Client: The target is ribonuclease VapC4 from Mycobacterium tuberculosis: MNVRRALADTSVFIGIEATRFDPDRFAGYEWGVSVVTLGELRLGVLQASGPEAAARRLSTYQLAQRFEPLGIDEAVSEAWALLVSKLRAAKLRVPINDSWIAATAVAHGIAILTQDNDYAAMPDVEVITI

My starting nanobody is: ELQLVESGGGLVQAGGSLTVSCAASGDVSSKQYMGWSRQAPGKERELVAEIEKDGTINYADTVKGRFTISRDNAKNTLYLQMNSLKPEDTAMYYCAAVQKRDNFYSAHWGQGTQVTVSG

Predicted complex (target, then binder):
Amino acid sequence: MNVRRALADTSVFIGIEATRFDPDRFAGYEWGVSVVTLGELRLGVLQASGPEAAARRLSTYQLAQRFEPLGIDEAVSEAWALLVSKLRAAKLRVPINDSWIAATAVAHGIAILTQDNDYAAMPDVEVITI
Amino acid sequence: ELQLVESGGGLVQAGGSLTVSCAASGDVSSKQYMGWSRQAPGKERELVAEIEKDGTINYADTVKGRFTISRDNAKNTLYLQMNSLKPEDTAMYYCAAVQKRDNFYSAHWGQGTQVTVSG
């Protein structure tokens, strides 16, 4: 089987933190991380209520920092505009950060790996729930 | 392709010691870090210890002070020395590695080696 490339979203890293990670679900993928995911994880550290939550979220953020992220360039920006235009035409809403992460996946021609349903309404983006 | 083969598992009494090994072969040049994970019956797999490419070592809180990770880069072999073993350390122990190509990453695991701690 050919190895597929995919973008691991923020929920994947949170799932690793919770030790609910099933490594067989990553079998056959090369995965990247969006710079937006790094920002979301850092924000989680800054917003944590109490030292135990802050330490846990810092550990998750530090794990994600080990991976050089995919950035937002002009191609990602154009993909974002087209994606959001299509979602609005279909009367669908997606949180702004998830739309940037999805746009990164679209610009690179890769699927999204996720542990939640936030991407379920995106008909033009392949979503793989792990 | 990167291949990982674990060995050295077995039955050991509580309080005892055991060393497990992981031999890496094939495409070893792009490894970013290697480590050990374990999965006890009915539980999720958890990270035990890891060494990053730059030599930085991290341990799970449950094994700190008892387990020592090390590597032999010339043999592409990773070791986990386990001391003061407890019944709760009983698990299948998996060697793992993460490789990087461009800005994409892949995780690789071996088949595992069983460690059983009695008493």

Consultant: All structures and binding changes here are computed, not measured.

Client: I only have budget for mutants that improve binding. Does p.Asp102Glu, numbered sequentially along the chain, qualify?

Consultant: It doesn't; predicted binding is flat. Either acid at this CDR3 position forms a salt bridge with target Arg5, so the extra length seems to add little. The starting design remains our reference.

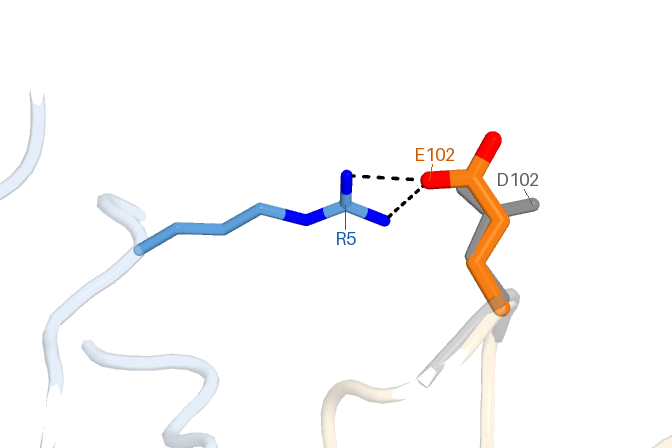
The p.Asp102Glu site beside target Arg5, with the old side chain gray, the new one orange and target residues blue. Here and below, any dashes link polar atoms that lie close in one sampled model; only those that persist from model to model count as bonds in the text.

Client: How does p.Asn103Phe with p.Ser106Gly look for binding?

Consultant: Unremarkable, with modelled binding unchanged, so neither is kept. In CDR3, Asn103 rests against target Glu68, and the larger phenylalanine also reaches target Leu70. Binder position 106 only grazes the target either way, while binder Tyr105 loses a hydrogen bond to target Trp31.

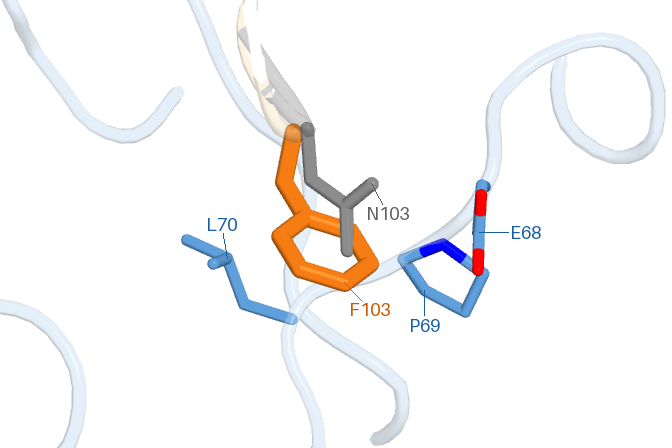
The p.Asn103Phe site with target Glu68, Pro69 and Leu70.

Client: Compare the mutant carrying p.Tyr33Ile and p.Asn103Phe with the reference: which binds more tightly?

Consultant: The mutant, by prediction, and it becomes the reference. In CDR1, Tyr33 hardly meets target Arg66, whereas isoleucine packs against it. Binder Phe103 again adds target Leu70. Better nonpolar packing may contribute to the gain, though neither substitution can claim it alone.

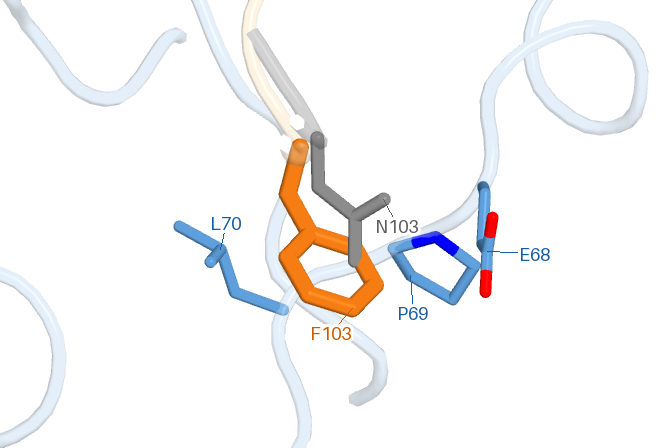
Target Glu68, Pro69 and Leu70 around p.Asn103Phe.

Client: Identify the impact of p.Glu52Leu with p.Ser106Gly.

Consultant: Computed binding strength is unaffected, and the reference stands. Leucine in CDR2 gives up a salt bridge to target Arg66, and binder Gly106 stays peripheral. New contacts from binder Ser37, Leu47 and Glu50 to target Arg20 may compensate, although binder Glu44 lets go of that arginine.

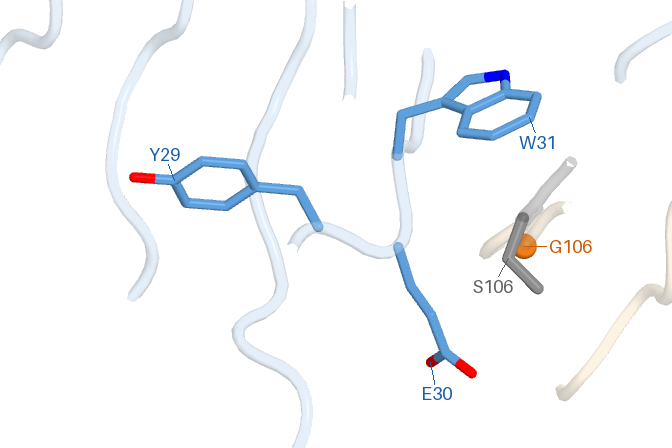
The p.Ser106Gly site with target Tyr29, Glu30 and Trp31.

Client: Does p.Asp102Glu with p.Ser106Gly earn a place in my budget?

Consultant: It doesn't; predicted binding drops sharply. In the reference, binder Asp102 pairs with target Arg5 and binder Ser106 skims the surface. The mutant cannot be placed reliably, so contacts don't explain why two modest changes cost so much.

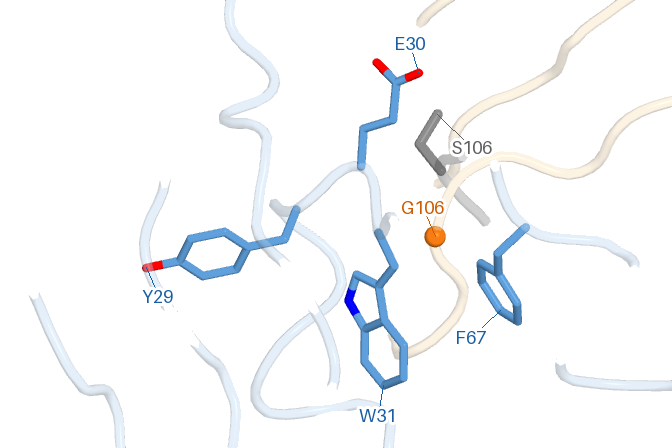
Target Tyr29, Glu30, Trp31 and Phe67 around p.Ser106Gly.

Client: How do p.Phe104Ser and p.Tyr105Phe look together?

Consultant: Very poor; modelled binding deteriorates greatly. In the reference CDR3, Phe104 nestles among target Arg5, Glu30, Trp31, Gly32, Leu70 and Ile110. Its neighbour Tyr105 lies against target Trp31 and Phe67, pairs backbones with that tryptophan, and hydrogen-bonds to the backbone of target Glu68. The mutant has no trustworthy pose, perhaps because it loses both a well-packed ring and a hydroxyl.

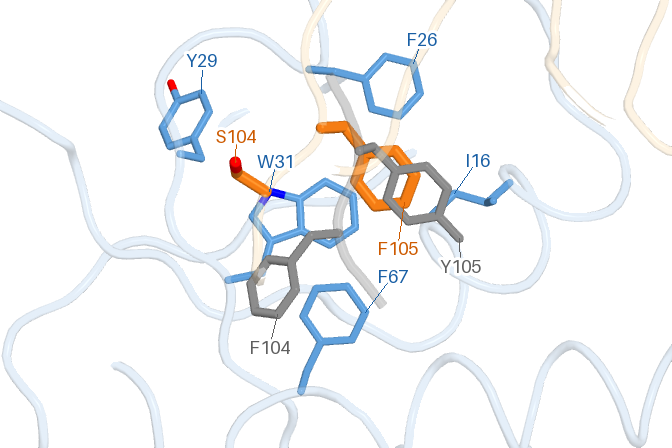
The p.Phe104Ser and p.Tyr105Phe sites, with the old binder overlaid on the new pose, near target Phe26, Trp31 and Phe67.

Client: Which binds more tightly, the reference or p.Glu50Trp with p.Phe104Tyr?

Consultant: The reference, by a wide predicted margin. Tryptophan removes the CDR2 charge that pairs with target Arg66, and tyrosine adds a polar hydroxyl to a closely surrounded ring. Either could be responsible, and no dependable pose emerges to separate them.

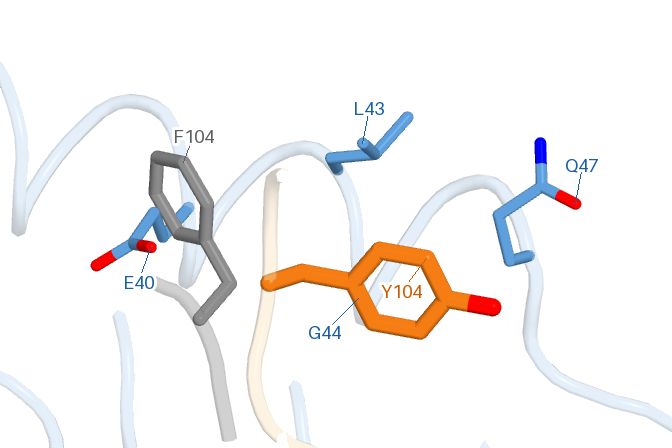
The p.Phe104Tyr site, with the old binder overlaid on the new pose, near target Glu40, Leu43, Gly44 and Gln47.

Client: What is the impact of p.Tyr105Trp with p.Ala107Met?

Consultant: Expected binding strength decreases steeply. Tryptophan keeps the backbone pairing with target Trp31 but no longer packs against it, and its other hydrogen bond moves from target Glu68 to Phe67. In CDR3, Ala107 touches target Phe21 and Trp31, whereas methionine meets target Arg20. Binder Phe104 also loses target Leu70, suggesting that the added bulk displaces the loop.

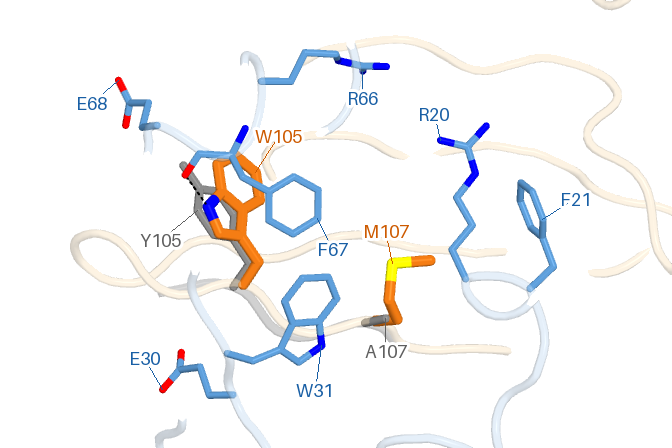
The p.Tyr105Trp and p.Ala107Met sites with target Arg20, Phe21, Trp31, Arg66, Phe67 and Glu68.

Client: Is p.Glu52Gln with p.Arg101Phe worth funding?

Consultant: No; predicted binding goes down slightly. Glutamine forfeits the salt bridge to target Arg66. Replacing Arg101 in CDR3 removes a like charge near target Arg5, but also a backbone hydrogen bond to it and a salt bridge to target Glu30. Binder Asp102 loses its bridge too, so the lost pairings may outweigh the relieved repulsion.

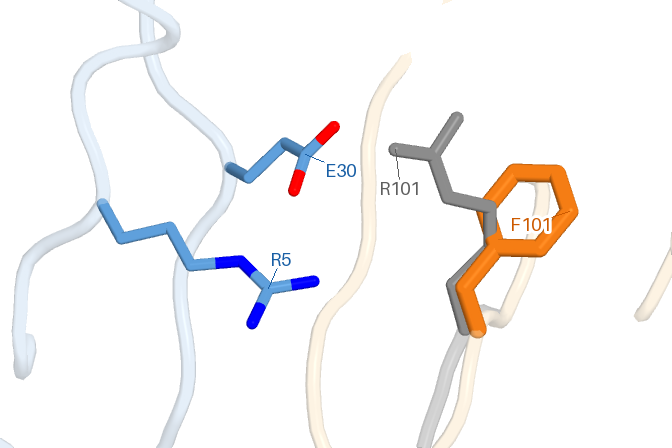
The p.Arg101Phe site with target Arg5 and Glu30.

Client: How does p.Lys31Ile with p.Glu52Leu look?

Consultant: Mildly promising: computed binding improves slightly, making this the reference. Position 31 in CDR1 has no lasting target contact with either side chain, and leucine drops the bridge to target Arg66. The contacts don't explain the gain, but that bridge appears dispensable.

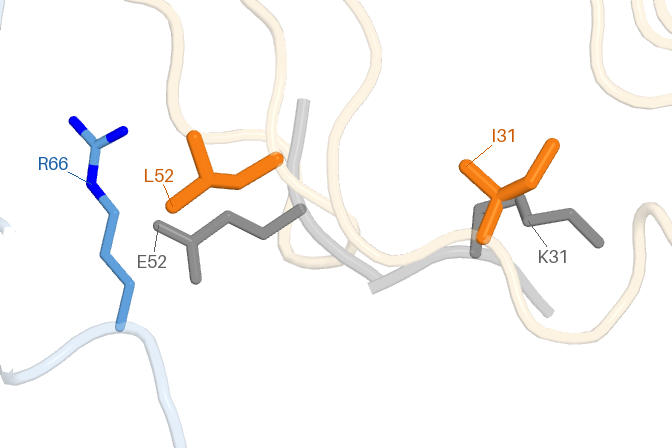
The p.Lys31Ile and p.Glu52Leu sites with target Arg66.

Client: Compare p.Phe104Tyr plus p.Tyr105Ala with that reference: which is tighter?

Consultant: The reference is predicted to be far tighter. Alanine strips away the ring that binder Tyr105 lays against target Trp31 and Phe67, while tyrosine at binder position 104 again brings a hydroxyl to a largely nonpolar site. Burying a hydroxyl is costly unless it finds a hydrogen-bond partner. Both explanations are inferred from the reference, since the mutant's placement is uncertain.

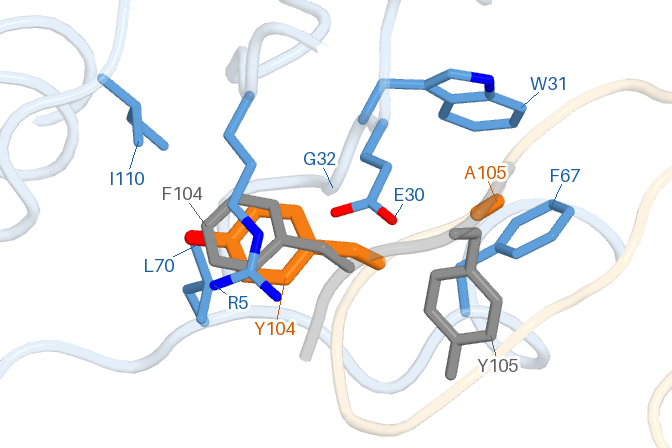
The p.Phe104Tyr and p.Tyr105Ala sites with target Arg5, Trp31, Phe67, Leu70 and Ile110.

Client: Identify the impact of p.Val28Ile with p.Phe103Asn on binding strength.

Consultant: Modelled binding strength decreases, so neither is kept. Neither valine nor isoleucine at CDR1 position 28 engages the target steadily, while asparagine keeps target Glu68 but loses Leu70. Binder Val98 and Ala107 also leave target Trp31. Thinner hydrophobic packing across CDR3 is a possible cause, though the substitutions aren't separated.

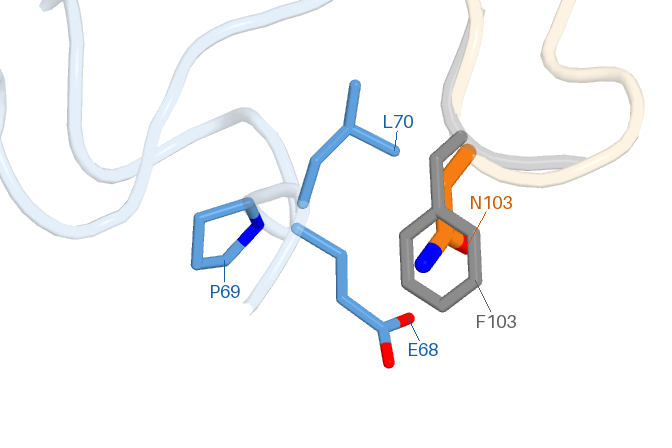
The p.Phe103Asn site with target Glu68, Pro69 and Leu70.

Client: On the current reference, does p.Asp102Glu alone qualify for my budget?

Consultant: It doesn't; expected binding is flat, and aspartate stays. Glutamate preserves the salt bridge to target Arg5, as it does in the starting design. Binder Lys100 gains packing against target Glu68, and binder Phe103 reaches target Pro69, but these extra contacts bring no evident benefit.

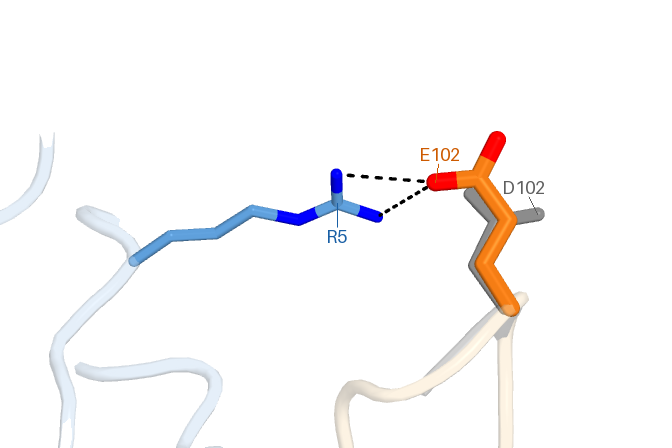
Target Arg5 beside p.Asp102Glu.

Client: How does p.Ser106Gly look by itself?

Consultant: Promising: predicted binding improves, and this mutant becomes the reference. Serine brushes target Tyr29, Glu30 and Trp31, and glycine only the last two, while binder Phe104 loses its contact with target Glu30. None of that accounts for the gain. Glycine's backbone freedom might help the neighbouring rings settle, but any such effect would depend on the surrounding sequence, because the earlier mutants containing it show no improvement.

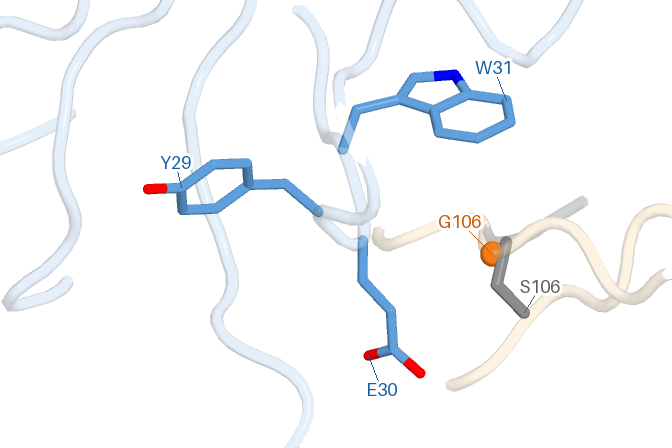
Target Tyr29, Glu30 and Trp31 around p.Ser106Gly.

Client: Which binds more tightly, p.Asp102Glu with p.Tyr105Ile or the reference?

Consultant: The reference does, and the computed gap is large. Glutamate still pairs with target Arg5. Isoleucine keeps the backbone pairing with target Trp31 and lies against target Phe26 and Phe67, but loses the tyrosine's packing against that tryptophan and its hydrogen bond to target Glu68. Binder Glu50 also parts from target Arg66. Losing the tyrosine is the obvious suspect, yet binder Glu102 and Gly106 fare badly together in an earlier mutant too, so the blame stays open.

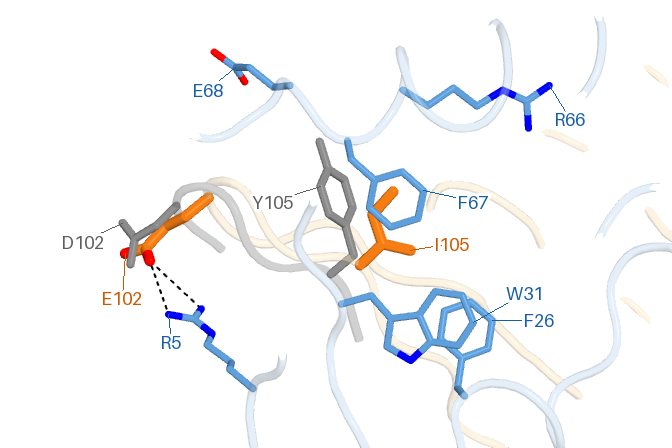
The p.Asp102Glu and p.Tyr105Ile sites with target Arg5, Phe26, Trp31, Arg66, Phe67 and Glu68.

Client: What is the impact of p.Val98Ile with p.Gly106Ser?

Consultant: Modelled binding strength is unaffected, and the reference stands. In CDR3, Val98 sits against target Trp31, whereas the larger isoleucine meets target Phe21 and Phe67. Serine, like glycine, only skims target Glu30 and Trp31. The new packing might offset the loss of glycine, though the pair cannot establish that.

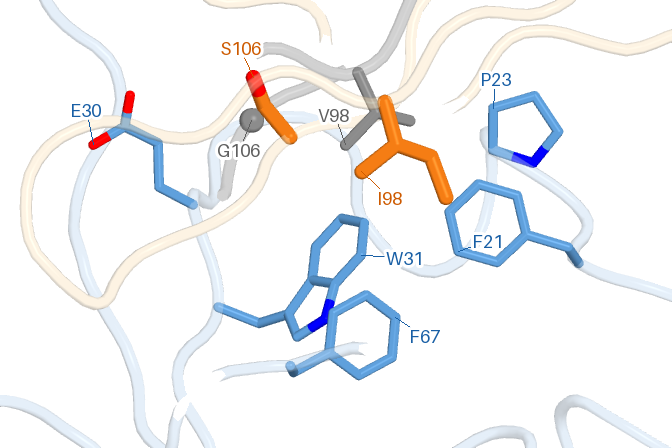
The p.Val98Ile and p.Gly106Ser sites with target Phe21, Pro23, Glu30, Trp31 and Phe67.

Client: Does p.Asp102Trp qualify as an improvement?

Consultant: It doesn't; predicted binding is flat. Tryptophan gives up the salt bridge to target Arg5 and finds no lasting contact of its own. Elsewhere, binder Asn58 and Tyr59 pick up target Arg20, while binder Arg45 and Trp109 lose their polar links to target Asp24. The bridge from position 102 therefore looks replaceable, at least when other contacts shift.

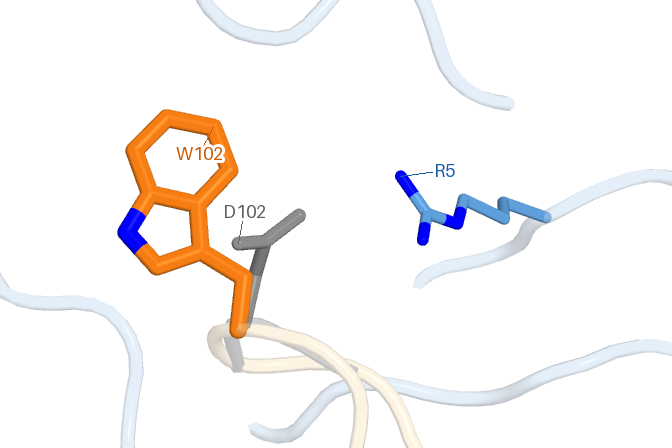
The p.Asp102Trp site beside target Arg5.

Client: How does p.Phe103Ser look for binding?

Consultant: Unremarkable, with computed binding unchanged, so phenylalanine stays. Its ring rests against target Glu68 and Leu70, which the small serine scarcely reaches. New framework contacts may compensate, including a salt bridge from binder Glu44 to target Arg20 and a backbone pairing between binder Leu47 and target Thr19. The ring seems optional in this background.

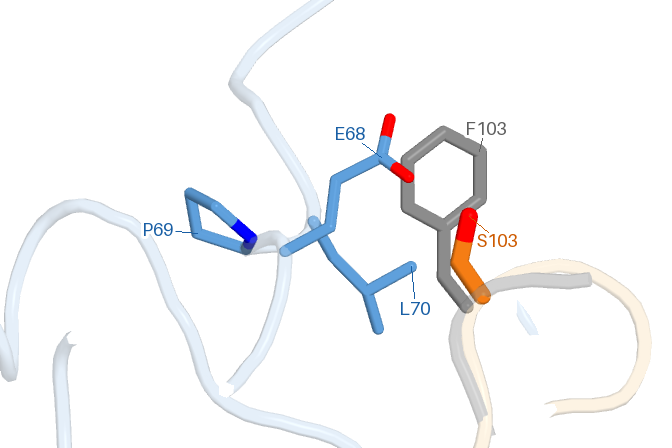
The p.Phe103Ser site with target Glu68, Pro69 and Leu70.

Client: Which design comes out best overall?

Consultant: The one carrying p.Lys31Ile, p.Tyr33Ile, p.Glu52Leu, p.Asn103Phe and p.Ser106Gly. It is predicted to bind far better than the start, with moderate confidence in the modelled interface. Its sequence is: ELQLVESGGGLVQAGGSLTVSCAASGDVSSIQIMGWSRQAPGKERELVAEILKDGTINYADTVKGRFTISRDNAKNTLYLQMNSLKPEDTAMYYCAAVQKRDFFYGAHWGQGTQVTVSG

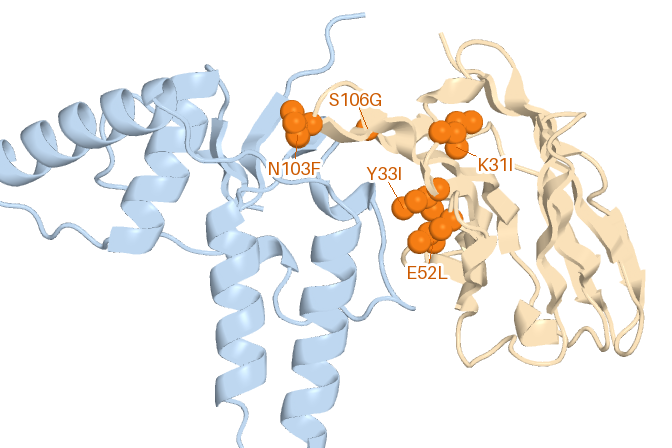
The whole final complex, with the target pale blue, the binder pale orange and side chains that differ from the start as orange spheres.

Client: What does this target want from a binder?

Consultant: The predictions favor a CDR3 that lays two aromatic rings against the target's strands. Binder Phe104 fills the site lined by target Arg5, Trp31, Gly32, Leu70 and Ile110. Binder Tyr105 packs against target Trp31 and Phe67 and hydrogen-bonds to the backbones of target Trp31 and Glu68. Every mutant altering either ring fares far worse, although each carries two substitutions.

Around that core, they favor compact nonpolar side chains, with binder Val98 and Ala107 against target Trp31, and glycine at binder position 106, the only substitution predicted to help alone. Binder Ile33 and Phe103 help as a pair, as do Ile31 and Leu52 more slightly.

Complementary charges surround the rings: binder Arg45, Glu50, Lys100, Arg101 and Asp102 pair with target Asp24, Arg66, Glu68, Glu30 and Arg5, respectively. Not every bridge seems needed, since the acids at binder positions 52 and 102 can go without predicted loss. The predictions argue against shrinking or enlarging the two core rings, adding polarity at binder position 104, bulking up positions 105 and 107 together, or combining binder Glu102 with Gly106.